Researcher: The target is a DNA methylase adenine-specific domain-containing protein.

Target sequence: MNVSSEQTGALMSPETQQLTSKALSLIEQSRYRMGTSQFVEAFIDQWAYLQTGLYPAKEEIPEELQPVAFELSHVLSAAMKRDPTSDVLGYVLSMSSFHKKGTNYFPTPPEIGRLLSLIVGSQSSTDFYEPCCGSGINAIHWMENLIENKGPEALAEASIYLEDIDPLMVKCCMLQLFHYFDSRDTTPKTLSIVGIDPLSRRTKNISYYAEKPPAPAATVAA

Starting binder sequence: MRLFMILRNPERTNVVLRVDGEWHVVTLPNSEVPSEGYAALIAKAEREYRAGNGRPRLPMERR

The two are predicted to dock like this:
Amino acid sequence: MNVSSEQTGALMSPETQQLTSKALSLIEQSRYRMGTSQFVEAFIDQWAYLQTGLYPAKEEIPEELQPVAFELSHVLSAAMKRDPTSDVLGYVLSMSSFHKKGTNYFPTPPEIGRLLSLIVGSQSSTDFYEPCCGSGINAIHWMENLIENKGPEALAEASIYLEDIDPLMVKCCMLQLFHYFDSRDTTPKTLSIVGIDPLSRRTKNISYYAEKPPAPAATVAA
Amino acid sequence: MRLFMILRNPERTNVVLRVDGEWHVVTLPNSEVPSEGYAALIAKAEREYRAGNGRPRLPMERR
Repeated sequence: MNVSSEQTGALMSPETQQLTSKALSLIEQSRYRMGTSQFVEAFIDQWAYLQTGLYPAKEEIPEELQPVAFELSHVLSAAMKRDPTSDVLGYVLSMSSFHKKGTNYFPTPPEIGRLLSLIVGSQSSTDFYEPCCGSGINAIHWMENLIENKGPEALAEASIYLEDIDPLMVKCCMLQLFHYFDSRDTTPKTLSIVGIDPLSRRTKNISYYAEKPPAPAATVAA
Repeated sequence: MRLFMILRNPERTNVVLRVDGEWHVVTLPNSEVPSEGYAALIAKAEREYRAGNGRPRLPMERR
């Protein structure tokens, strides 16, 4: 299910909306030097690498835009820390991906629709799987619901498996989830975010695997 | 200091430690990850951190 950019913006707090508006203004500054979509892709590549030390960025940000990228990362980080359950990155990507013909919305292909209905039947109370995860916002909401219903220690028993065919979305998902984990000072038992075609299973050669080891075998009352 | 998470890809393993609310990262090539289990990995990462081989999470935030 897709949430429109206007709906996502309306769900954010006024302070978060101010920060995301600033982020969009910063992205717009790249237009005179390179396409805003090219800048956003290069920015996400570089930011994901700087946050994780994994997968060095392929595209260079022009030297005159490096200060813009630095400020953008701070503004986005502040927004995600302030409002960790809103789809900050999804919103900014949608609003900054100015495509002719409104390409921010795509109908779900029938093959993906069938896959999603199989996933609904296979979900469990501690496991979450999503084959077109985008920015990861559905996983965030699932984790929030888990914490609300069963407490934060339930997340330590949860396994989360996310996939997206677009490596850019894999990196965005990782960035947003890491800010969410930081804000809640907790992580799931395991997290997998993999670039992969959900139907053919062909890898896009990008994967993040995060885990928190279980409590020591002395789980019997101390 | 406590373990926050272990983050890896096919080539490297990062042990993310939480120290007074801040993330510090110890990076190991996967070939150097102990086969004995998580306790050995965490102990190795803590030794590397105390030896000065940890770093703050790679930030966009410079001061």

Modeller: Every structure and outcome here comes from computed predictions of the interface, and none from measurement.

Researcher: Is the variant with M to I at position 5 a poorer binder than the starting design?

Modeller: Yes, it is predicted to be a far poorer binder. Binder M5, in the first strand, rests against target F178 and T187. With isoleucine there is no reliable bound structure to inspect, though a branched side chain may fit less well than flexible methionine. The starting design remains the incumbent, the best so far.

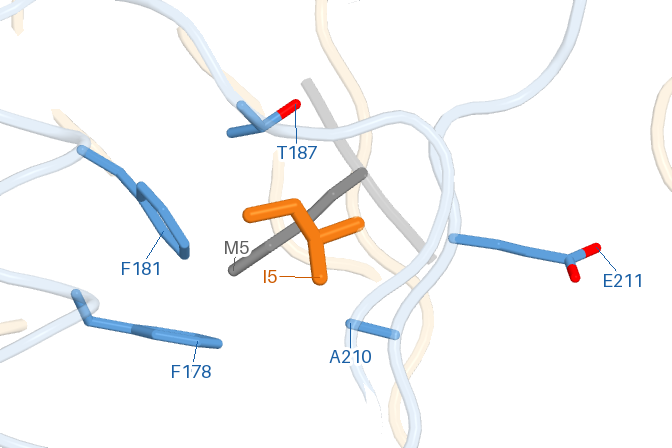
M to I at binder position 5 near target F178, F181 and T187, with the old side chain gray, the new one orange and target residues blue. Only one of the repeated predictions is pictured each time, with dashes for its possible hydrogen bonds; only those that persist from model to model count as bonds in the text.

Researcher: If R to A at position 57 were made, would binding suffer?

Modeller: Yes, predicted binding suffers. Binder R57, in a loop, lies against target Q51 and hydrogen bonds to it. Alanine keeps the contact but loses the bond, and the salt bridge from binder R18 to target D185 also goes. Either loss may contribute in this background. The incumbent stays.

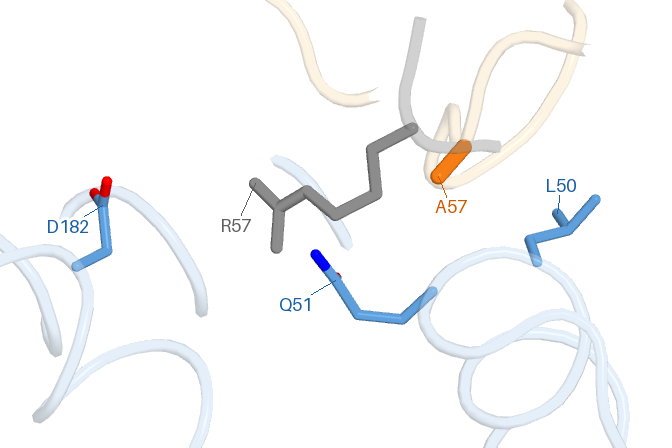
R to A at binder position 57, with target L50, Q51 and D182.

Researcher: What do I to R at position 6, N to I at position 9 and L to M at position 58 together do to affinity?

Modeller: They reduce predicted affinity sharply, and none is kept. In the incumbent, binder I6 pairs its backbone with target E211 and touches target P213, binder N9 meets target L54 and Y55, and the backbone of binder L58 bonds to target L50 and Q51. The variant cannot be placed with confidence, and this step does not separate the mutations' effects.

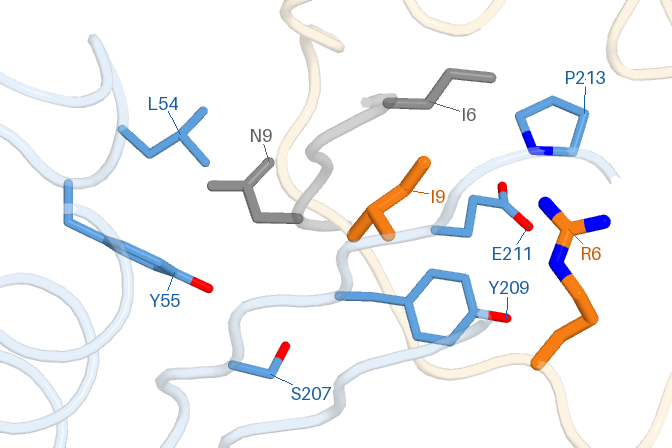
I to R at binder position 6 and N to I at position 9, laid onto the earlier pose, with target L54, Y55, E211 and P213.

Researcher: Does M to L at position 60 make a poorer binder?

Modeller: No, the prediction is an equivalent binder, so M60 stays. This binder loop residue sits against the target's helical residues F43, Q46, W47, L50 and S73. Leucine covers the same patch, adding contact with target A69 and a backbone hydrogen bond to S73. Either hydrophobic side chain seems to suit this largely nonpolar surface.

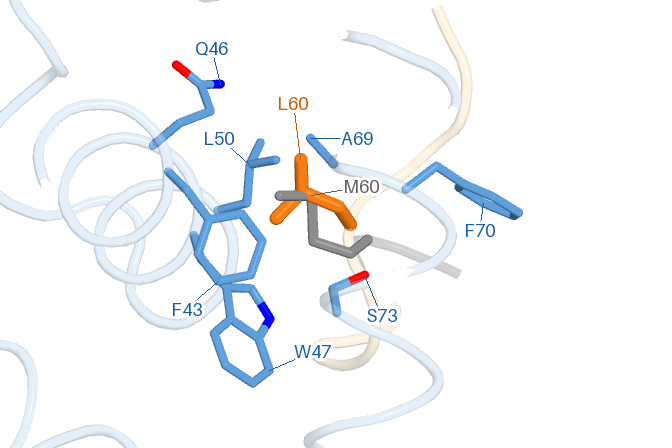
M to L at binder position 60, with target F43, Q46, W47, L50 and S73.

Researcher: Would binding suffer with M to E at position 5?

Modeller: Yes, modelled binding suffers badly, and the incumbent stands. No dependable bound arrangement emerges. A plausible reason is that glutamate brings a charge, costly to bury, to the spot where binder M5 meets target F178 and T187. Since isoleucine also fares badly, shape probably matters as well as hydrophobicity.

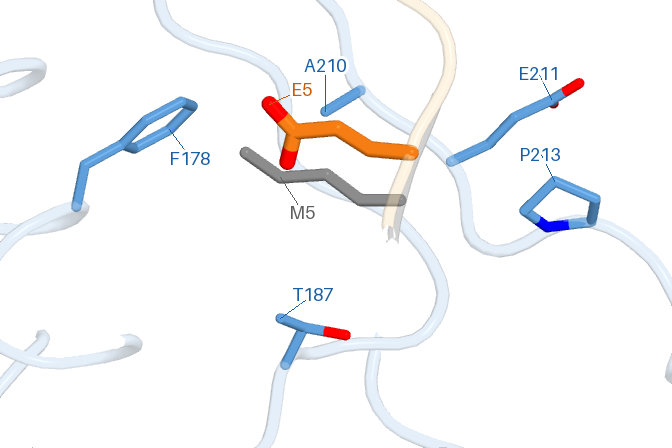
M to E at binder position 5, with target F178, T187 and A210.

Researcher: What does R to V at position 2 do to affinity?

Modeller: It reduces predicted affinity, so R2 stays. This arginine, early in the binder's first strand, forms a salt bridge with target D185, whereas valine makes no lasting contact with the target. Losing the charge pair is the likely cost, despite a new contact between binder R57 and target F178.

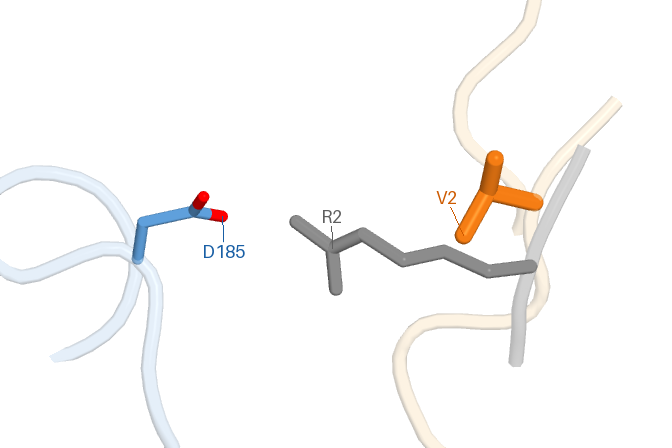
R to V at binder position 2, with target D185.

Researcher: Is the variant with N to V at position 9 a poorer binder than the incumbent?

Modeller: Yes, far poorer in the prediction, and it is set aside. Binder N9, in the first strand, touches target loop residues L54 and Y55. Valine reaches only L54, and binder L7 loses its own contact with that residue. The branched side chain may disturb how this stretch settles against the loop.

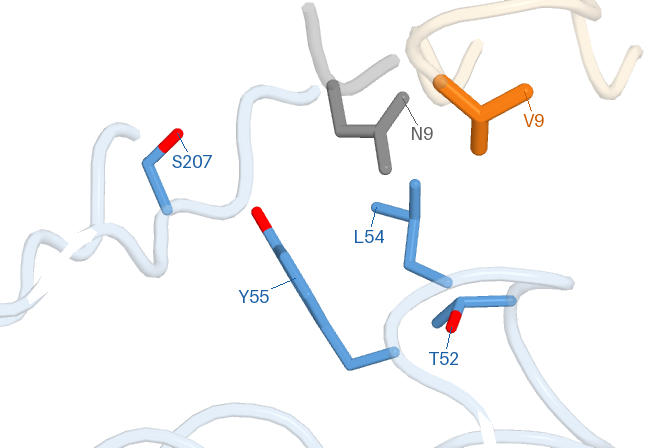
N to V at binder position 9, with target T52, L54 and Y55.

Researcher: If L to F at position 7 were made, would binding suffer?

Modeller: Yes, computed binding suffers greatly, so L7 stays. It nestles among target T52, L54, F178, Y208 and A210, and phenylalanine loses L54 and Y208. Its binder strand neighbours I6, R8 and N9 also lose packing against target E211, Y209 and Y55, respectively. The ring appears too bulky for the strand to lie snugly.

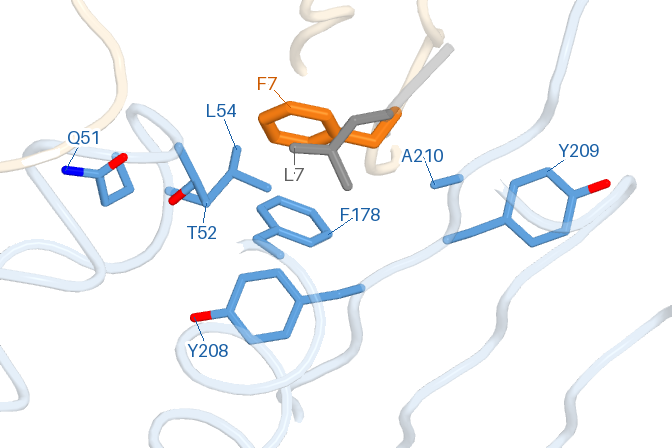
L to F at binder position 7, with target T52, L54, F178, Y208 and A210.

Researcher: What does L to W at position 58 do to affinity?

Modeller: It leaves predicted affinity about the same, and the incumbent is unchanged. Binder L58 touches target L50 and bonds through its backbone to L50 and Q51. Tryptophan instead lies against target Q51, L175 and H179, while binder R8 loses its salt bridge to target E211. The new packing may offset the lost bonds.

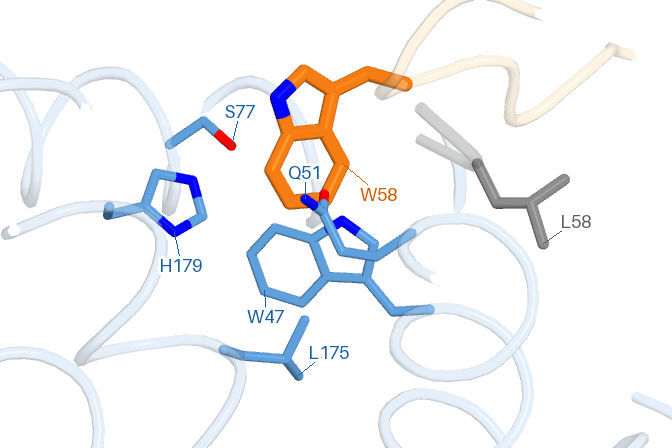
L to W at binder position 58, the old binder laid onto the new pose, with target Q51, L175 and H179.

Researcher: Does L to P at position 3 give a poorer binder?

Modeller: No, it gives a better predicted binder, which becomes the incumbent. Both residues touch target P213 from the first strand. Binder M5 gains contact with target A210 and binder R55 bonds to the backbone of target L50, while binder I6 loses packing against target E211 and P213. Proline may helpfully restrict the backbone, but the contacts give no clear explanation.

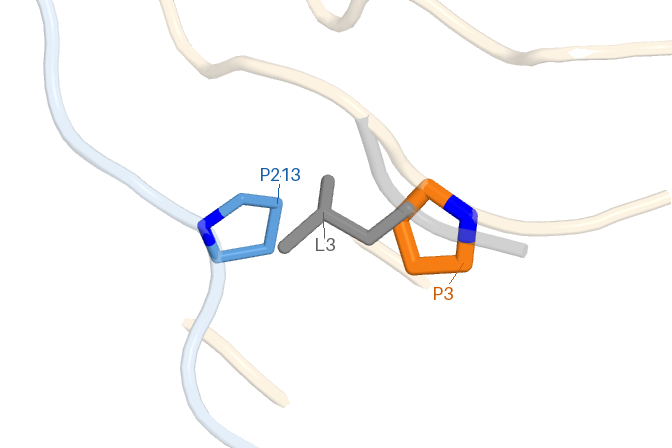
L to P at binder position 3, with target P213.

Researcher: With P3 carried forward, would binding suffer from R to E at position 63?

Modeller: No, it is expected to hold steady, and R63 stays. Neither residue at the binder's tail end makes a persistent target contact, which probably explains why reversing the charge matters so little.

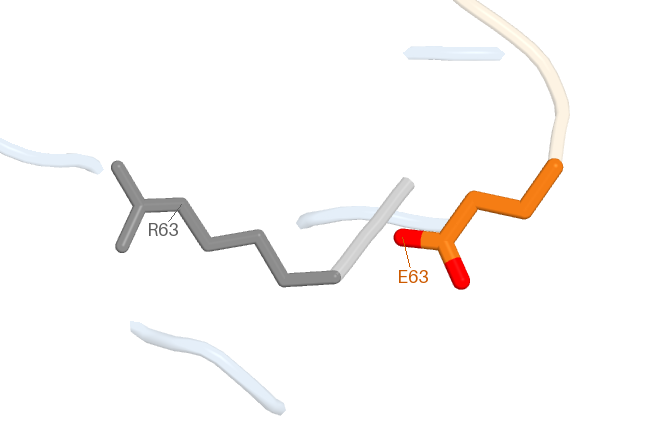
R to E at binder position 63, the old binder laid onto the new pose, with no target residue close enough to draw.

Researcher: What does R to T at position 57 do to affinity?

Modeller: It raises predicted affinity, and T57 joins the incumbent. Going into this step, binder R57 bonds to target Q51, touches Q51 and F178, and forms a salt bridge with D182. Threonine gives up F178 and D182 but keeps the Q51 interactions and adds a backbone hydrogen bond there. Binder L58 gains a backbone bond to target W47 and contact with target H179. The shorter residue may seat the loop better, outweighing some lost packing along the first strand.

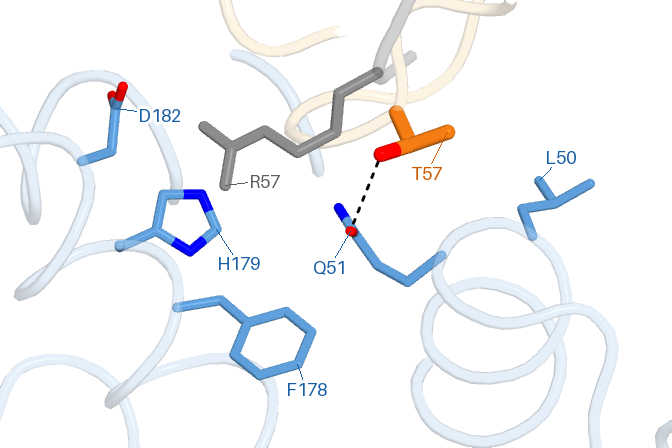
R to T at binder position 57, with target Q51, F178, H179 and D182.

Researcher: Is a variant with N to S at position 14, W to L at position 23 and T to A at position 57 a poorer binder?

Modeller: No, it is modelled as a better binder, and all three mutations carry forward. In the binder's second strand, S14 keeps asparagine's bond to the backbone of target T52. In the third, L23 touches target F178 and D182 as tryptophan does. Binder A57 trades target Q51 for F178, and binder L7 gains contact with target L54 and M174. No single mutation can take the credit. Alanine at 57 scores below arginine in the starting design, so its effect may depend on its surroundings, or the other mutations may compensate.

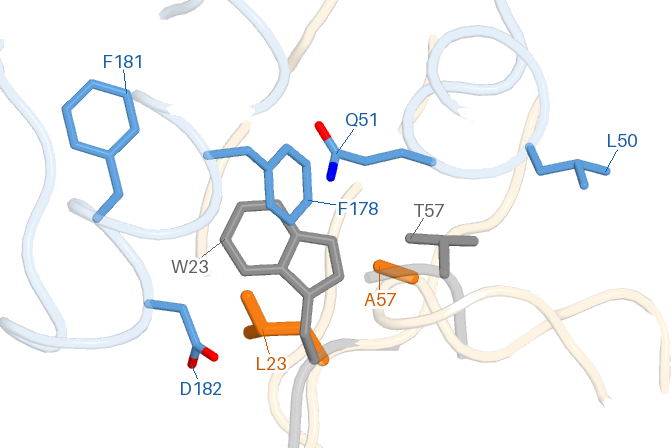
W to L at binder position 23 and T to A at position 57, with target Q51, F178, F181 and D182.

Researcher: If P to V at position 59 were made, would binding suffer?

Modeller: No, predicted binding holds steady, and P59 stays. This binder loop proline touches target S73 and H74, while valine keeps only H74. Nearby gains, including a backbone bond from binder L58 to target W47, may balance the loss.

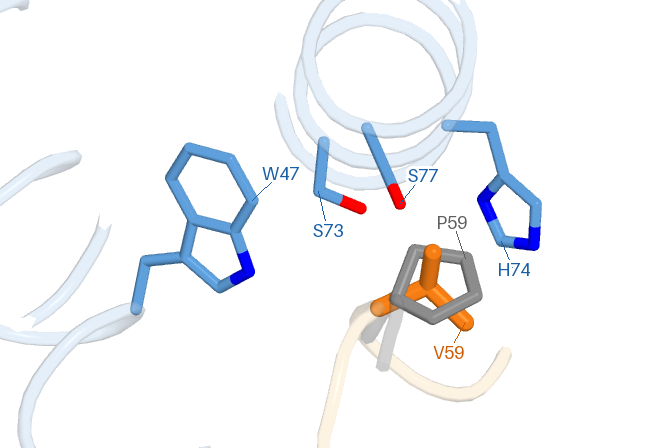
P to V at binder position 59, with target W47, S73, H74 and S77.

Researcher: What does L to I at position 7 do to affinity?

Modeller: It leaves computed affinity essentially alone, so L7 stays. Isoleucine retains target T52, L54, Y208 and A210, and exchanges M174 for F178. Set beside the phenylalanine result, this suggests that the site favors an aliphatic side chain of about leucine's size.

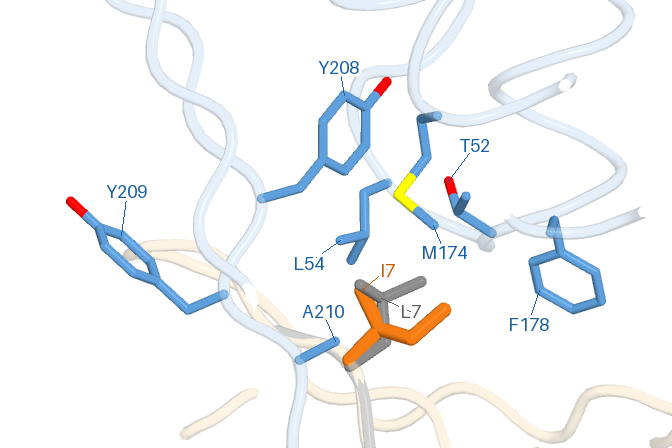
L to I at binder position 7, with target T52, L54, M174, F178, Y208 and A210.

Researcher: Does V to A at position 16 make a poorer binder?

Modeller: No, it makes an equivalent one in the prediction, and the incumbent stands. Binder V16, in the second strand, rests on target F178, which alanine only grazes. That contact seems to contribute little, perhaps because other binder residues also cover the ring.

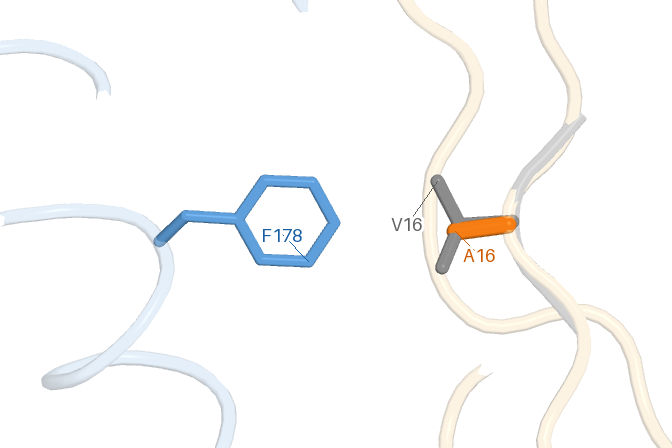
V to A at binder position 16, with target F178.

Researcher: Would binding suffer with S to A at position 14?

Modeller: No, modelled binding holds steady, and S14 stays. Alanine loses serine's hydrogen bond to the backbone of target T52 and scarcely reaches that residue. Binder T27 and R55 bond to that backbone instead, which may compensate, although binder R12 loses its contacts with target Y49 and P56.

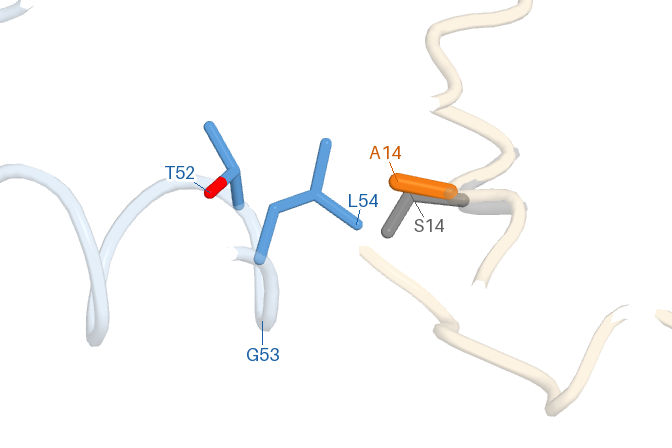
S to A at binder position 14, with target T52, G53 and L54.

Researcher: Which design is best overall?

Modeller: It is the incumbent carrying L to P at position 3, N to S at position 14, W to L at position 23 and R to A at position 57. It is predicted to bind far better than the start, with a confidently modelled interface.

Final binder sequence: MRPFMILRNPERTSVVLRVDGELHVVTLPNSEVPSEGYAALIAKAEREYRAGNGRPALPMERR

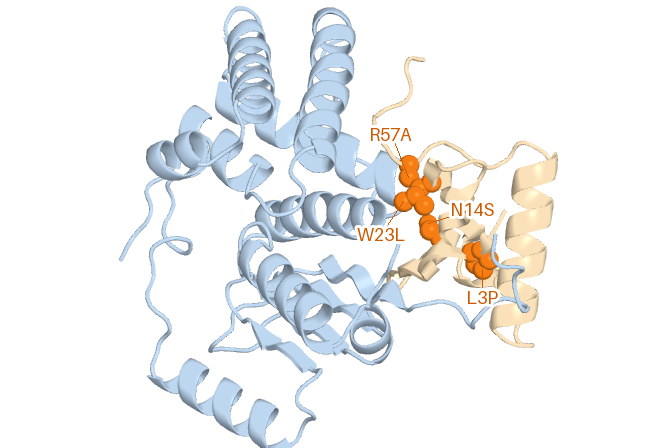
The whole final complex, with the target pale blue, the binder pale orange and side chains that differ from the start as orange spheres.

Researcher: What does this target want from a binder?

Modeller: The predictions favor a first strand that pairs with the target's own strand, through backbone bonds from binder I6 and R8 to target E211 and Y209. Along it, they favor arginine at 2 for target D185, proline at 3 beside target P213, methionine at 5 against target F178 and T187, leucine or isoleucine at 7, and asparagine at 9 by target L54 and Y55. Binder F4 adds packing around target F181, and binder R18 pairs with target D182 and D185, though neither is varied here.

In the binder's loop, methionine or leucine at 60 suits the patch around target F43, W47 and L50. At 57 the predictions favor threonine over arginine, or alanine when it comes with S14 and L23. Binder positions 14, 16, 58, 59 and 63 tolerate the single mutations tried. The changes to avoid lie mostly in the first strand: isoleucine or glutamate at 5, phenylalanine at 7 and valine at 9 carry large predicted costs, and valine at 2 a smaller but clear one.